The target is an archaeal protein containing a polymerase beta nucleotidyltransferase domain, and the sequence used here may represent just one domain of it. The site is a helical surface toward its C-terminal end, with a mix of hydrophobic, polar and charged side chains.

Target sequence: MSLDYEKIVSNILKKEDYIILSYLFGSYARGDMNSLSDLDVGVLYASEIDSHRKYEHRLKLTGELAAACKINKIDIIDMEKSSVLLNYNIIKQGKILKSLDENKRIEFETMILSRYLDQKFHIERHNTLVLKSIASRGLV

Starting design, an 82-residue minibinder: NSLSPEEYQETLERIRKAFRKAMRELLEKYGPGPITEEMRRELDQHMQAAYQQAKKEKLDIPRVAFLELMYAIYMEEKEKAQ

Predicted structure:
Amino acid sequence: MSLDYEKIVSNILKKEDYIILSYLFGSYARGDMNSLSDLDVGVLYASEIDSHRKYEHRLKLTGELAAACKINKIDIIDMEKSSVLLNYNIIKQGKILKSLDENKRIEFETMILSRYLDQKFHIERHNTLVLKSIASRGLV
Amino acid sequence: NSLSPEEYQETLERIRKAFRKAMRELLEKYGPGPITEEMRRELDQHMQAAYQQAKKEKLDIPRVAFLELMYAIYMEEKEKAQ
């Protein structure tokens, strides 16, 4: 039985005052999950919440999601502390579950994208120069 | 589906032109060297403003794709300035 996980998780997150932005990502967002898949949820907390409150909130939220979705494996990712690559994949391929402030969402996503694209552009420029070097040696 | 193909192209070109002008000014202000956090905040503000304008003008383009187009313009102008 396939539940509407996006709607279920969104409804639960709506009640969480400390979460300003959240995404469903991974296999559940793509619809290609299996019995071994984690339910992956990315969250951005309000700036004033401390680590202890984040930990307690994560435990509470994990239990609520597990019960509502009937899933053993819940992975709640603090996007503030996550890698640029993971965050880029979340914002590109994930589904928005909650956004309290559209301007803050755009600001956060723009920051992640610009940092990721710095890395991607540098890698692609390097690859282009390598290919041009090969071509200039007459191997094409 | 609110813009015709011609309106879509005209709108996108107007936004790209305005953004390119903003990037030239940004690079004149900070120089073409490695981006500082201060410069990145201004770059991000311009990218946000361009996206908001696109939404206002009903340019139906995925946000990630649009922002990637804007970032490519910044990189083009940065390379010209070096």

Every structure and every effect on binding described here is predicted by computation rather than measured. Each variant is made from the parent, the best design up to that point, and compared with it. Mutated positions always belong to the binder. The first parent is the starting design, which the modelling cannot place reliably on the target.

The Q48->E form of the binder is predicted to grip the target less tightly. The mutation turns a neutral amide on helix 2 into a negatively charged carboxylate. Neither parent nor variant has a trustworthy placement, so no contact explains the difference. Q48 stays.

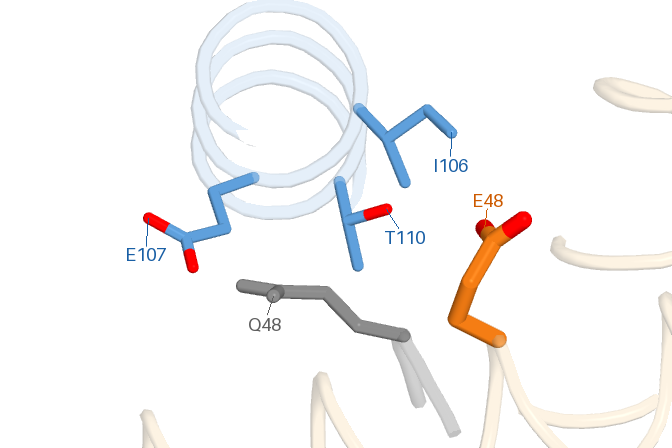
Q48->E near target I106, E107 and T110, with the old side chain in gray, the new one in orange and target residues in blue. These views use one predicted model apiece and draw its polar contacts as dashes; the text follows the consensus of the predictions, so the two can differ.

With Y71->T in place, the binder plausibly binds worse, according to the prediction. A large aromatic residue on helix 3 gives way to a small, beta-branched one that offers less surface and is less at home in a helix. Either property could matter, but the binding mode remains unresolved. Y71 is kept.

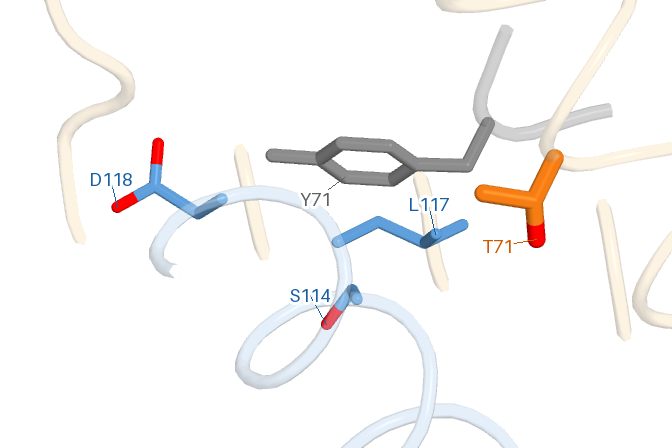
Y71->T with target S114, L117 and D118.

D44->N appears to improve predicted binding, and the binder now settles into a credible position. N44, on helix 2, rests against target T110 and hydrogen-bonds to target S114. Asparagine keeps the shape of aspartate, drops its charge and can donate hydrogen bonds as well as accept them, which probably suits these uncharged neighbours. This variant becomes the parent.

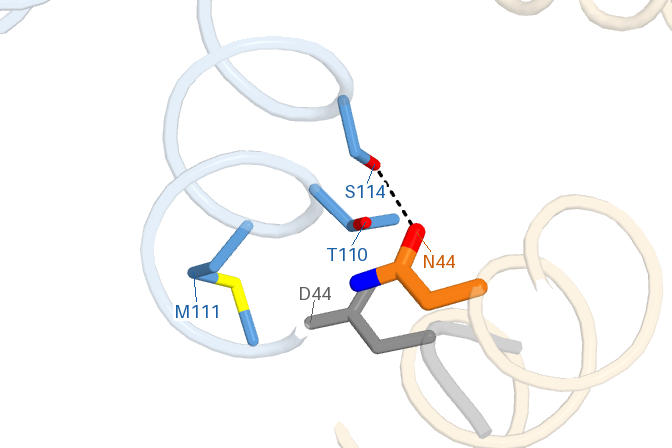
D44->N with target T110, M111 and S114.

The R63->K form is expected to hold the target about as tightly as the parent. On helix 3, R63 forms a salt bridge with target E109, touches target I106 and lies close to the similarly charged target R105. Lysine loses the I106 contact but keeps both charge interactions, so either basic residue seems to serve. The mutation is not adopted.

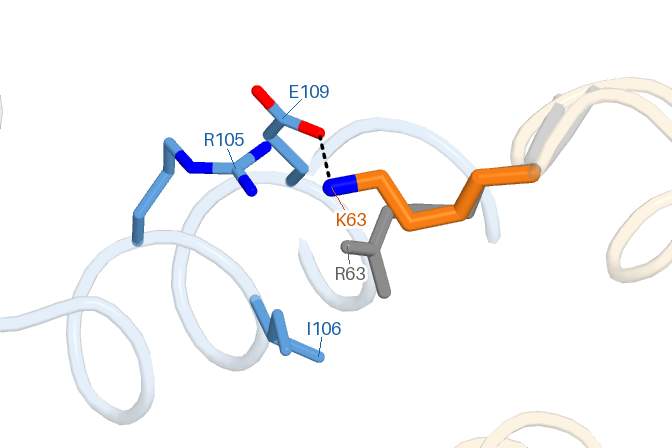
R63->K with target R105, I106 and E109.

With R40->V in place, predicted binding is far worse. R40, on helix 2, lies along target M111 and R115, hydrogen-bonds to both the side chain and backbone of target S114, and forms a salt bridge with target D118. Valine is too short to reach as far and has no polar group, and the binder no longer docks convincingly. The arginine evidently anchors the interface despite the positive charge of R115 nearby, and it is retained.

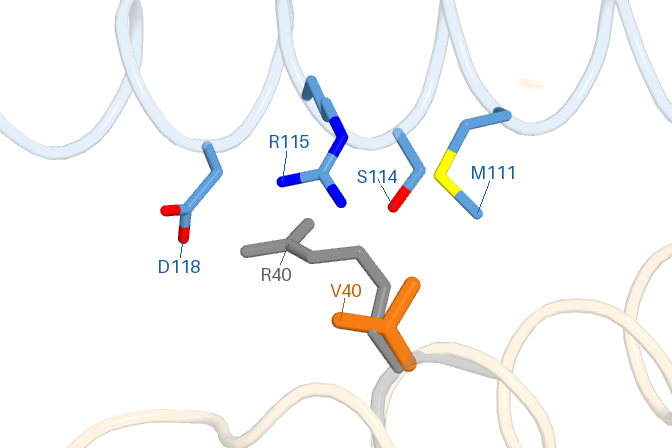
R40->V, with the variant overlaid on the parent's pose, beside target M111, S114, R115 and D118.

E37->D/E79->Q appears to have no real effect on predicted binding. On helix 2, E37 has a salt bridge to target R115 that the shorter aspartate does not maintain here. On helix 3, position 79 only grazes target R125, as either glutamate or glutamine. Both contacts look peripheral, although the paired mutations could mask each other. The parent is unchanged.

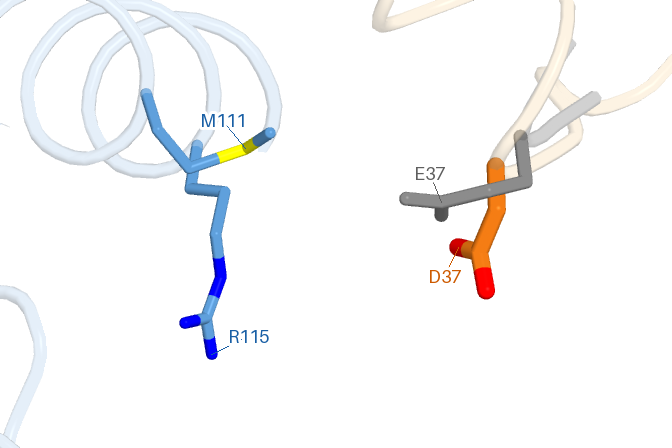
E37->D with target M111 and R115.

The I35->V form grips the target much as the parent does in the prediction. I35 sits in a loop and just brushes target D118, while the smaller valine makes no lasting contact. Binder R40 also loses its hydrogen bond to the side chain of target S114, suggesting that this one bond is dispensable. I35 stays.

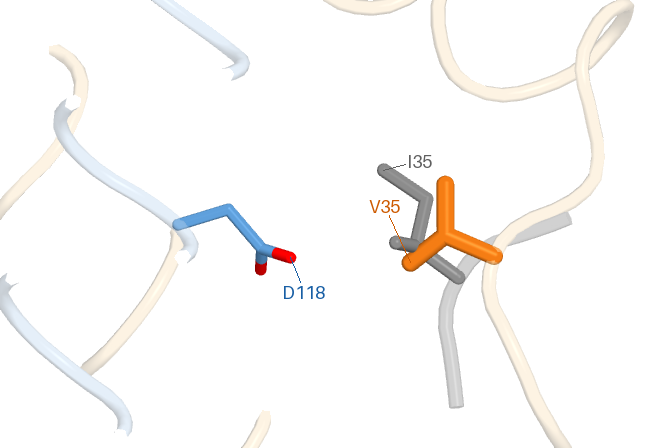
I35->V with target D118.

With V64->L in place, the binder is predicted to bind better. V64, on helix 3, touches target K92, and leucine keeps that contact while also reaching target I91. The longer side chain probably buries more hydrophobic surface against the isoleucine and the aliphatic stem of the lysine, and leucine also favors a helix more than valine does. L64 is carried forward.

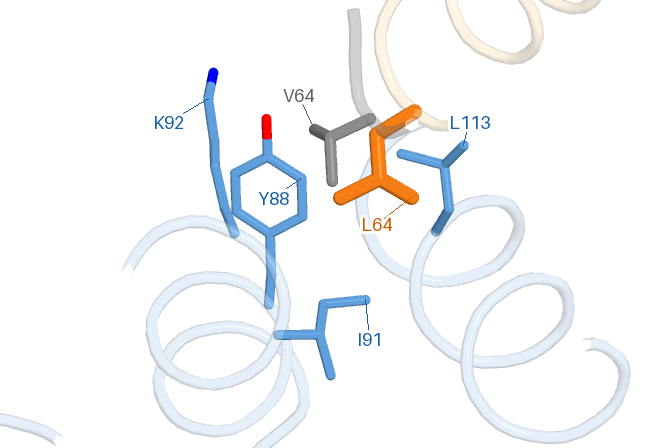
V64->L with target Y88, I91, K92 and L113.

E25->R appears to leave computed binding unchanged. Position 25 is on helix 1, and neither residue makes a persistent contact with the target. Even a charge reversal seems to matter little this far from the interface. The parent keeps E25.

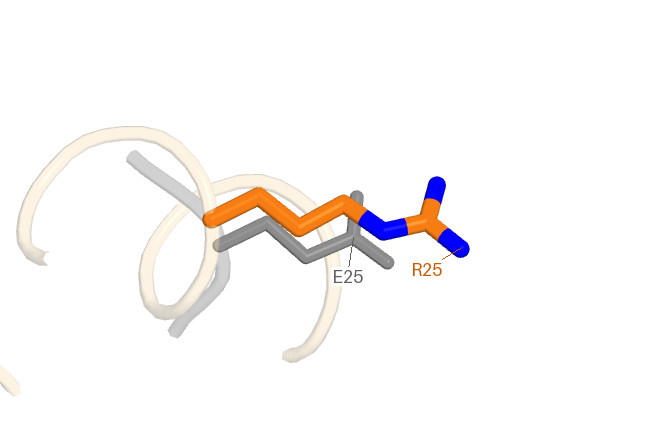
E25->R, with no target residue close enough to be drawn.

The Q48->I form is predicted to grip the target far more tightly. Q48 lies against target I106 and T110, and isoleucine keeps both contacts and adds target E107. The likely reason is that this patch presents mostly carbon, from I106, the methyl of T110 and the stem of E107, and is better covered by a hydrophobic side chain than by an amide. That reading also fits the earlier setback with a charged glutamate here. This variant is the new parent.

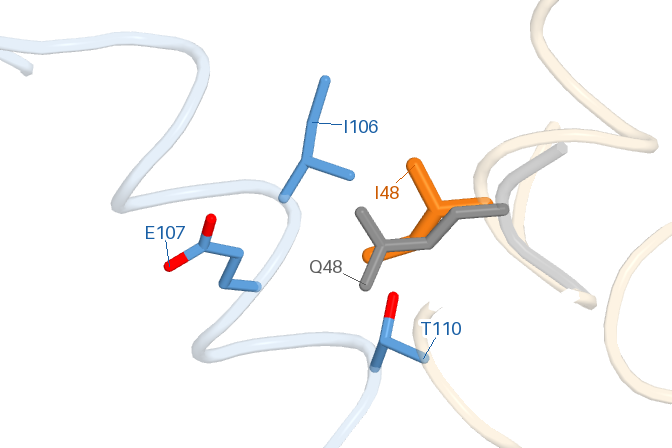
Q48->I with target I106, E107 and T110.

With N44->D restoring the starting residue, the binder is expected to bind far worse. Aspartate still touches target T110 and hydrogen-bonds to target S114, so its own contacts do not explain the drop. Elsewhere, binder R40 loses target M111 and its bond to the S114 backbone, and binder L64 loses target I91. A charge at position 44 may be costly to bury and unsettle the wider interface. N44 stays, having now been favored over aspartate in both directions.

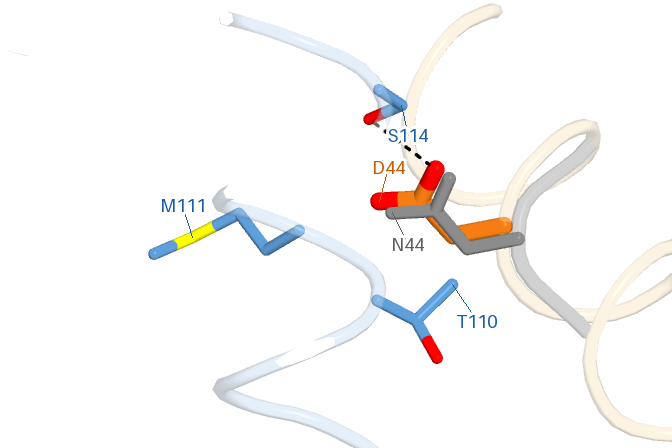
N44->D with target T110, M111 and S114.

Q45->R appears to make no difference to predicted binding. Q45, on helix 2, only skims target E107, and arginine forms no stable contact despite its complementary charge. Binder Y71 gains a contact with target F121 and binder R63 loses its close packing with target E109, to no net effect. The mutation is dropped.

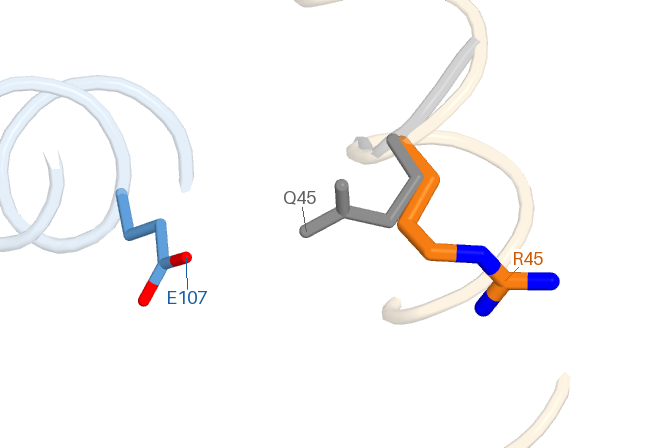
Q45->R with target E107.

The Q45->F form is modelled as holding the target about as firmly as the parent. The faint contact with target E107 disappears, and the ring finds nothing to settle against. With both a basic and an aromatic residue making no difference, position 45 probably lies just outside the interface. Q45 remains.

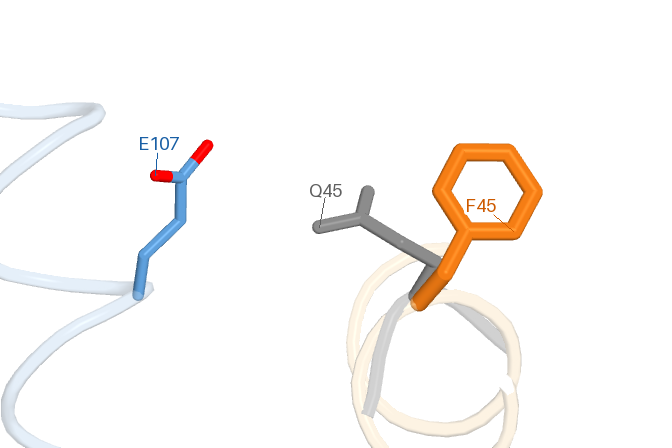
Q45->F with target E107.

With L64->M in place, the binder plausibly binds the same, going by the prediction. Methionine keeps target I91 and trades target K92 for L113. Binder Y71 picks up target F121, while binder R63 stops nestling against target E109 and binder E68 loses a hydrogen bond to target Y88. Leucine and methionine both reach I91, which may be what sets them apart from valine. L64 is kept.

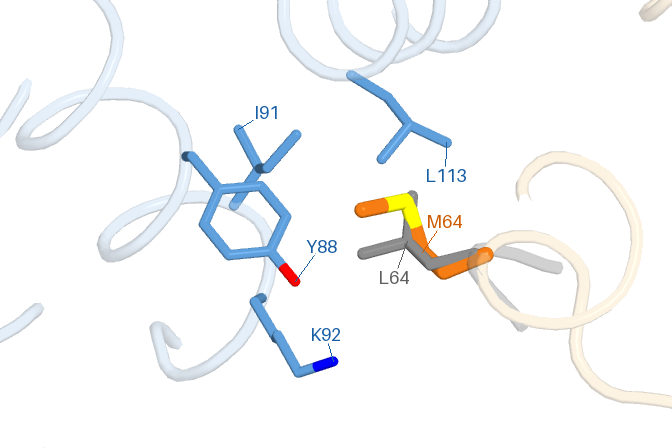
L64->M with target Y88, I91, K92 and L113.

L67->I appears to have no appreciable effect on computed binding. Both isomers sit against target L113 from helix 3. Binder L64 shifts from target I91 to L113, and binder E68 loses its hydrogen bond to target Y88. This hydrophobic patch seems to tolerate some repacking, so I91 is not indispensable as a partner. The parent keeps L67.

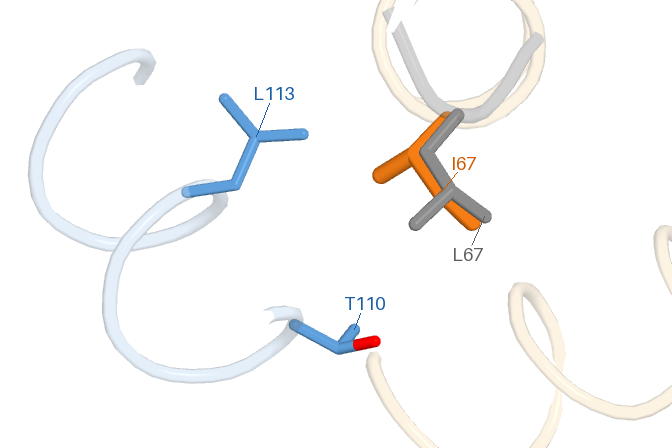
L67->I with target T110 and L113.

The E37->D form is expected to grip the target just as tightly. In this background aspartate preserves the salt bridge with target R115, and binder Y71 gains a contact with target F121. Both variants carrying D37 match their parents, one with the bridge and one without, which suggests that it contributes little. E37 stays.

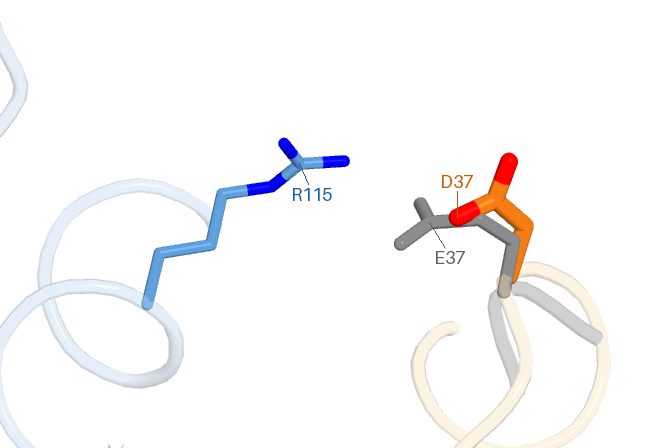
E37->D with target R115.

With R63->K/M75->R in place, the binder is predicted to bind better. K63 keeps the salt bridge to target E109 and remains near target R105, but now leans on target I106 instead of E109. Farther along helix 3, R75 touches target F121 as methionine did, and its flat, charged tip may suit an aromatic ring. Binder M47, Y51 and Y71 gain contacts with target T110, I106 and F121, respectively. R63->K alone was neutral in an earlier parent and M75->R is not tested alone, so the gain belongs to the pair. Both are carried forward.

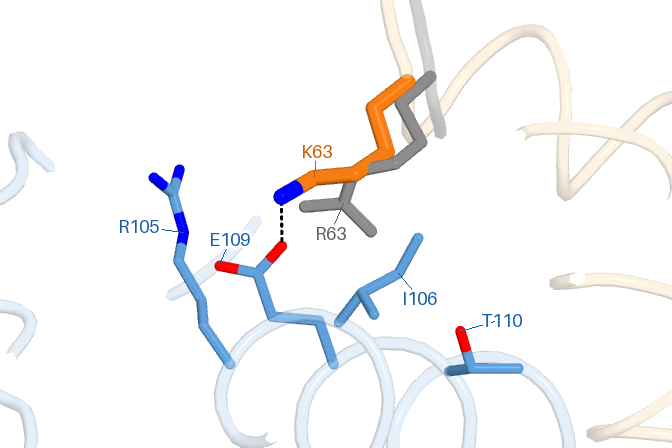
R63->K with target R105, I106, E109 and T110.

That variant is the best design overall. It carries D44->N/Q48->I/R63->K/V64->L/M75->R, is predicted to bind far better than the start, and has a confidently modelled interface.

Final sequence: NSLSPEEYQETLERIRKAFRKAMRELLEKYGPGPITEEMRRELNQHMIAAYQQAKKEKLDIPKLAFLELMYAIYREEKEKAQ

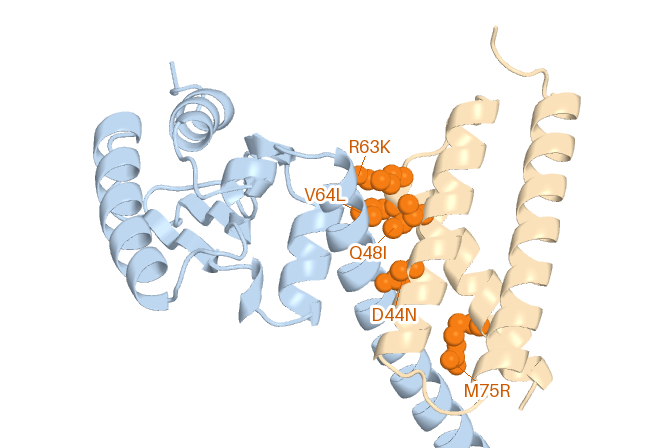
The final complex, with the target in pale blue, the binder in pale orange and side chains that differ from the start as orange spheres.

The predictions favor a binder that lays two helices on this site. On helix 2, they favor arginine at 40, reaching target S114 and D118, a neutral amide at 44, against target T110 and S114, and a hydrophobic residue at 48, covering target I106, E107 and T110. Binder M47 and Y51 extend that cover, though neither is varied.

On helix 3, they favor a basic residue at 63 for target E109, leucine or methionine at 64 near target I91, and leucine or isoleucine at 67 against target L113. In the final model, binder E68 pairs with target Y88 and K92, binder Y71 spans target S114, L117, D118 and F121 and hydrogen-bonds to D118, and binder R75 also meets F121.

The choices to avoid are aspartate at 44 and valine at 40, and less certainly glutamate at 48 and threonine at 71. Valine at 64 gives up some predicted binding, while the mutations tried at 25, 35, 37, 45 and 79 offer no predicted gain.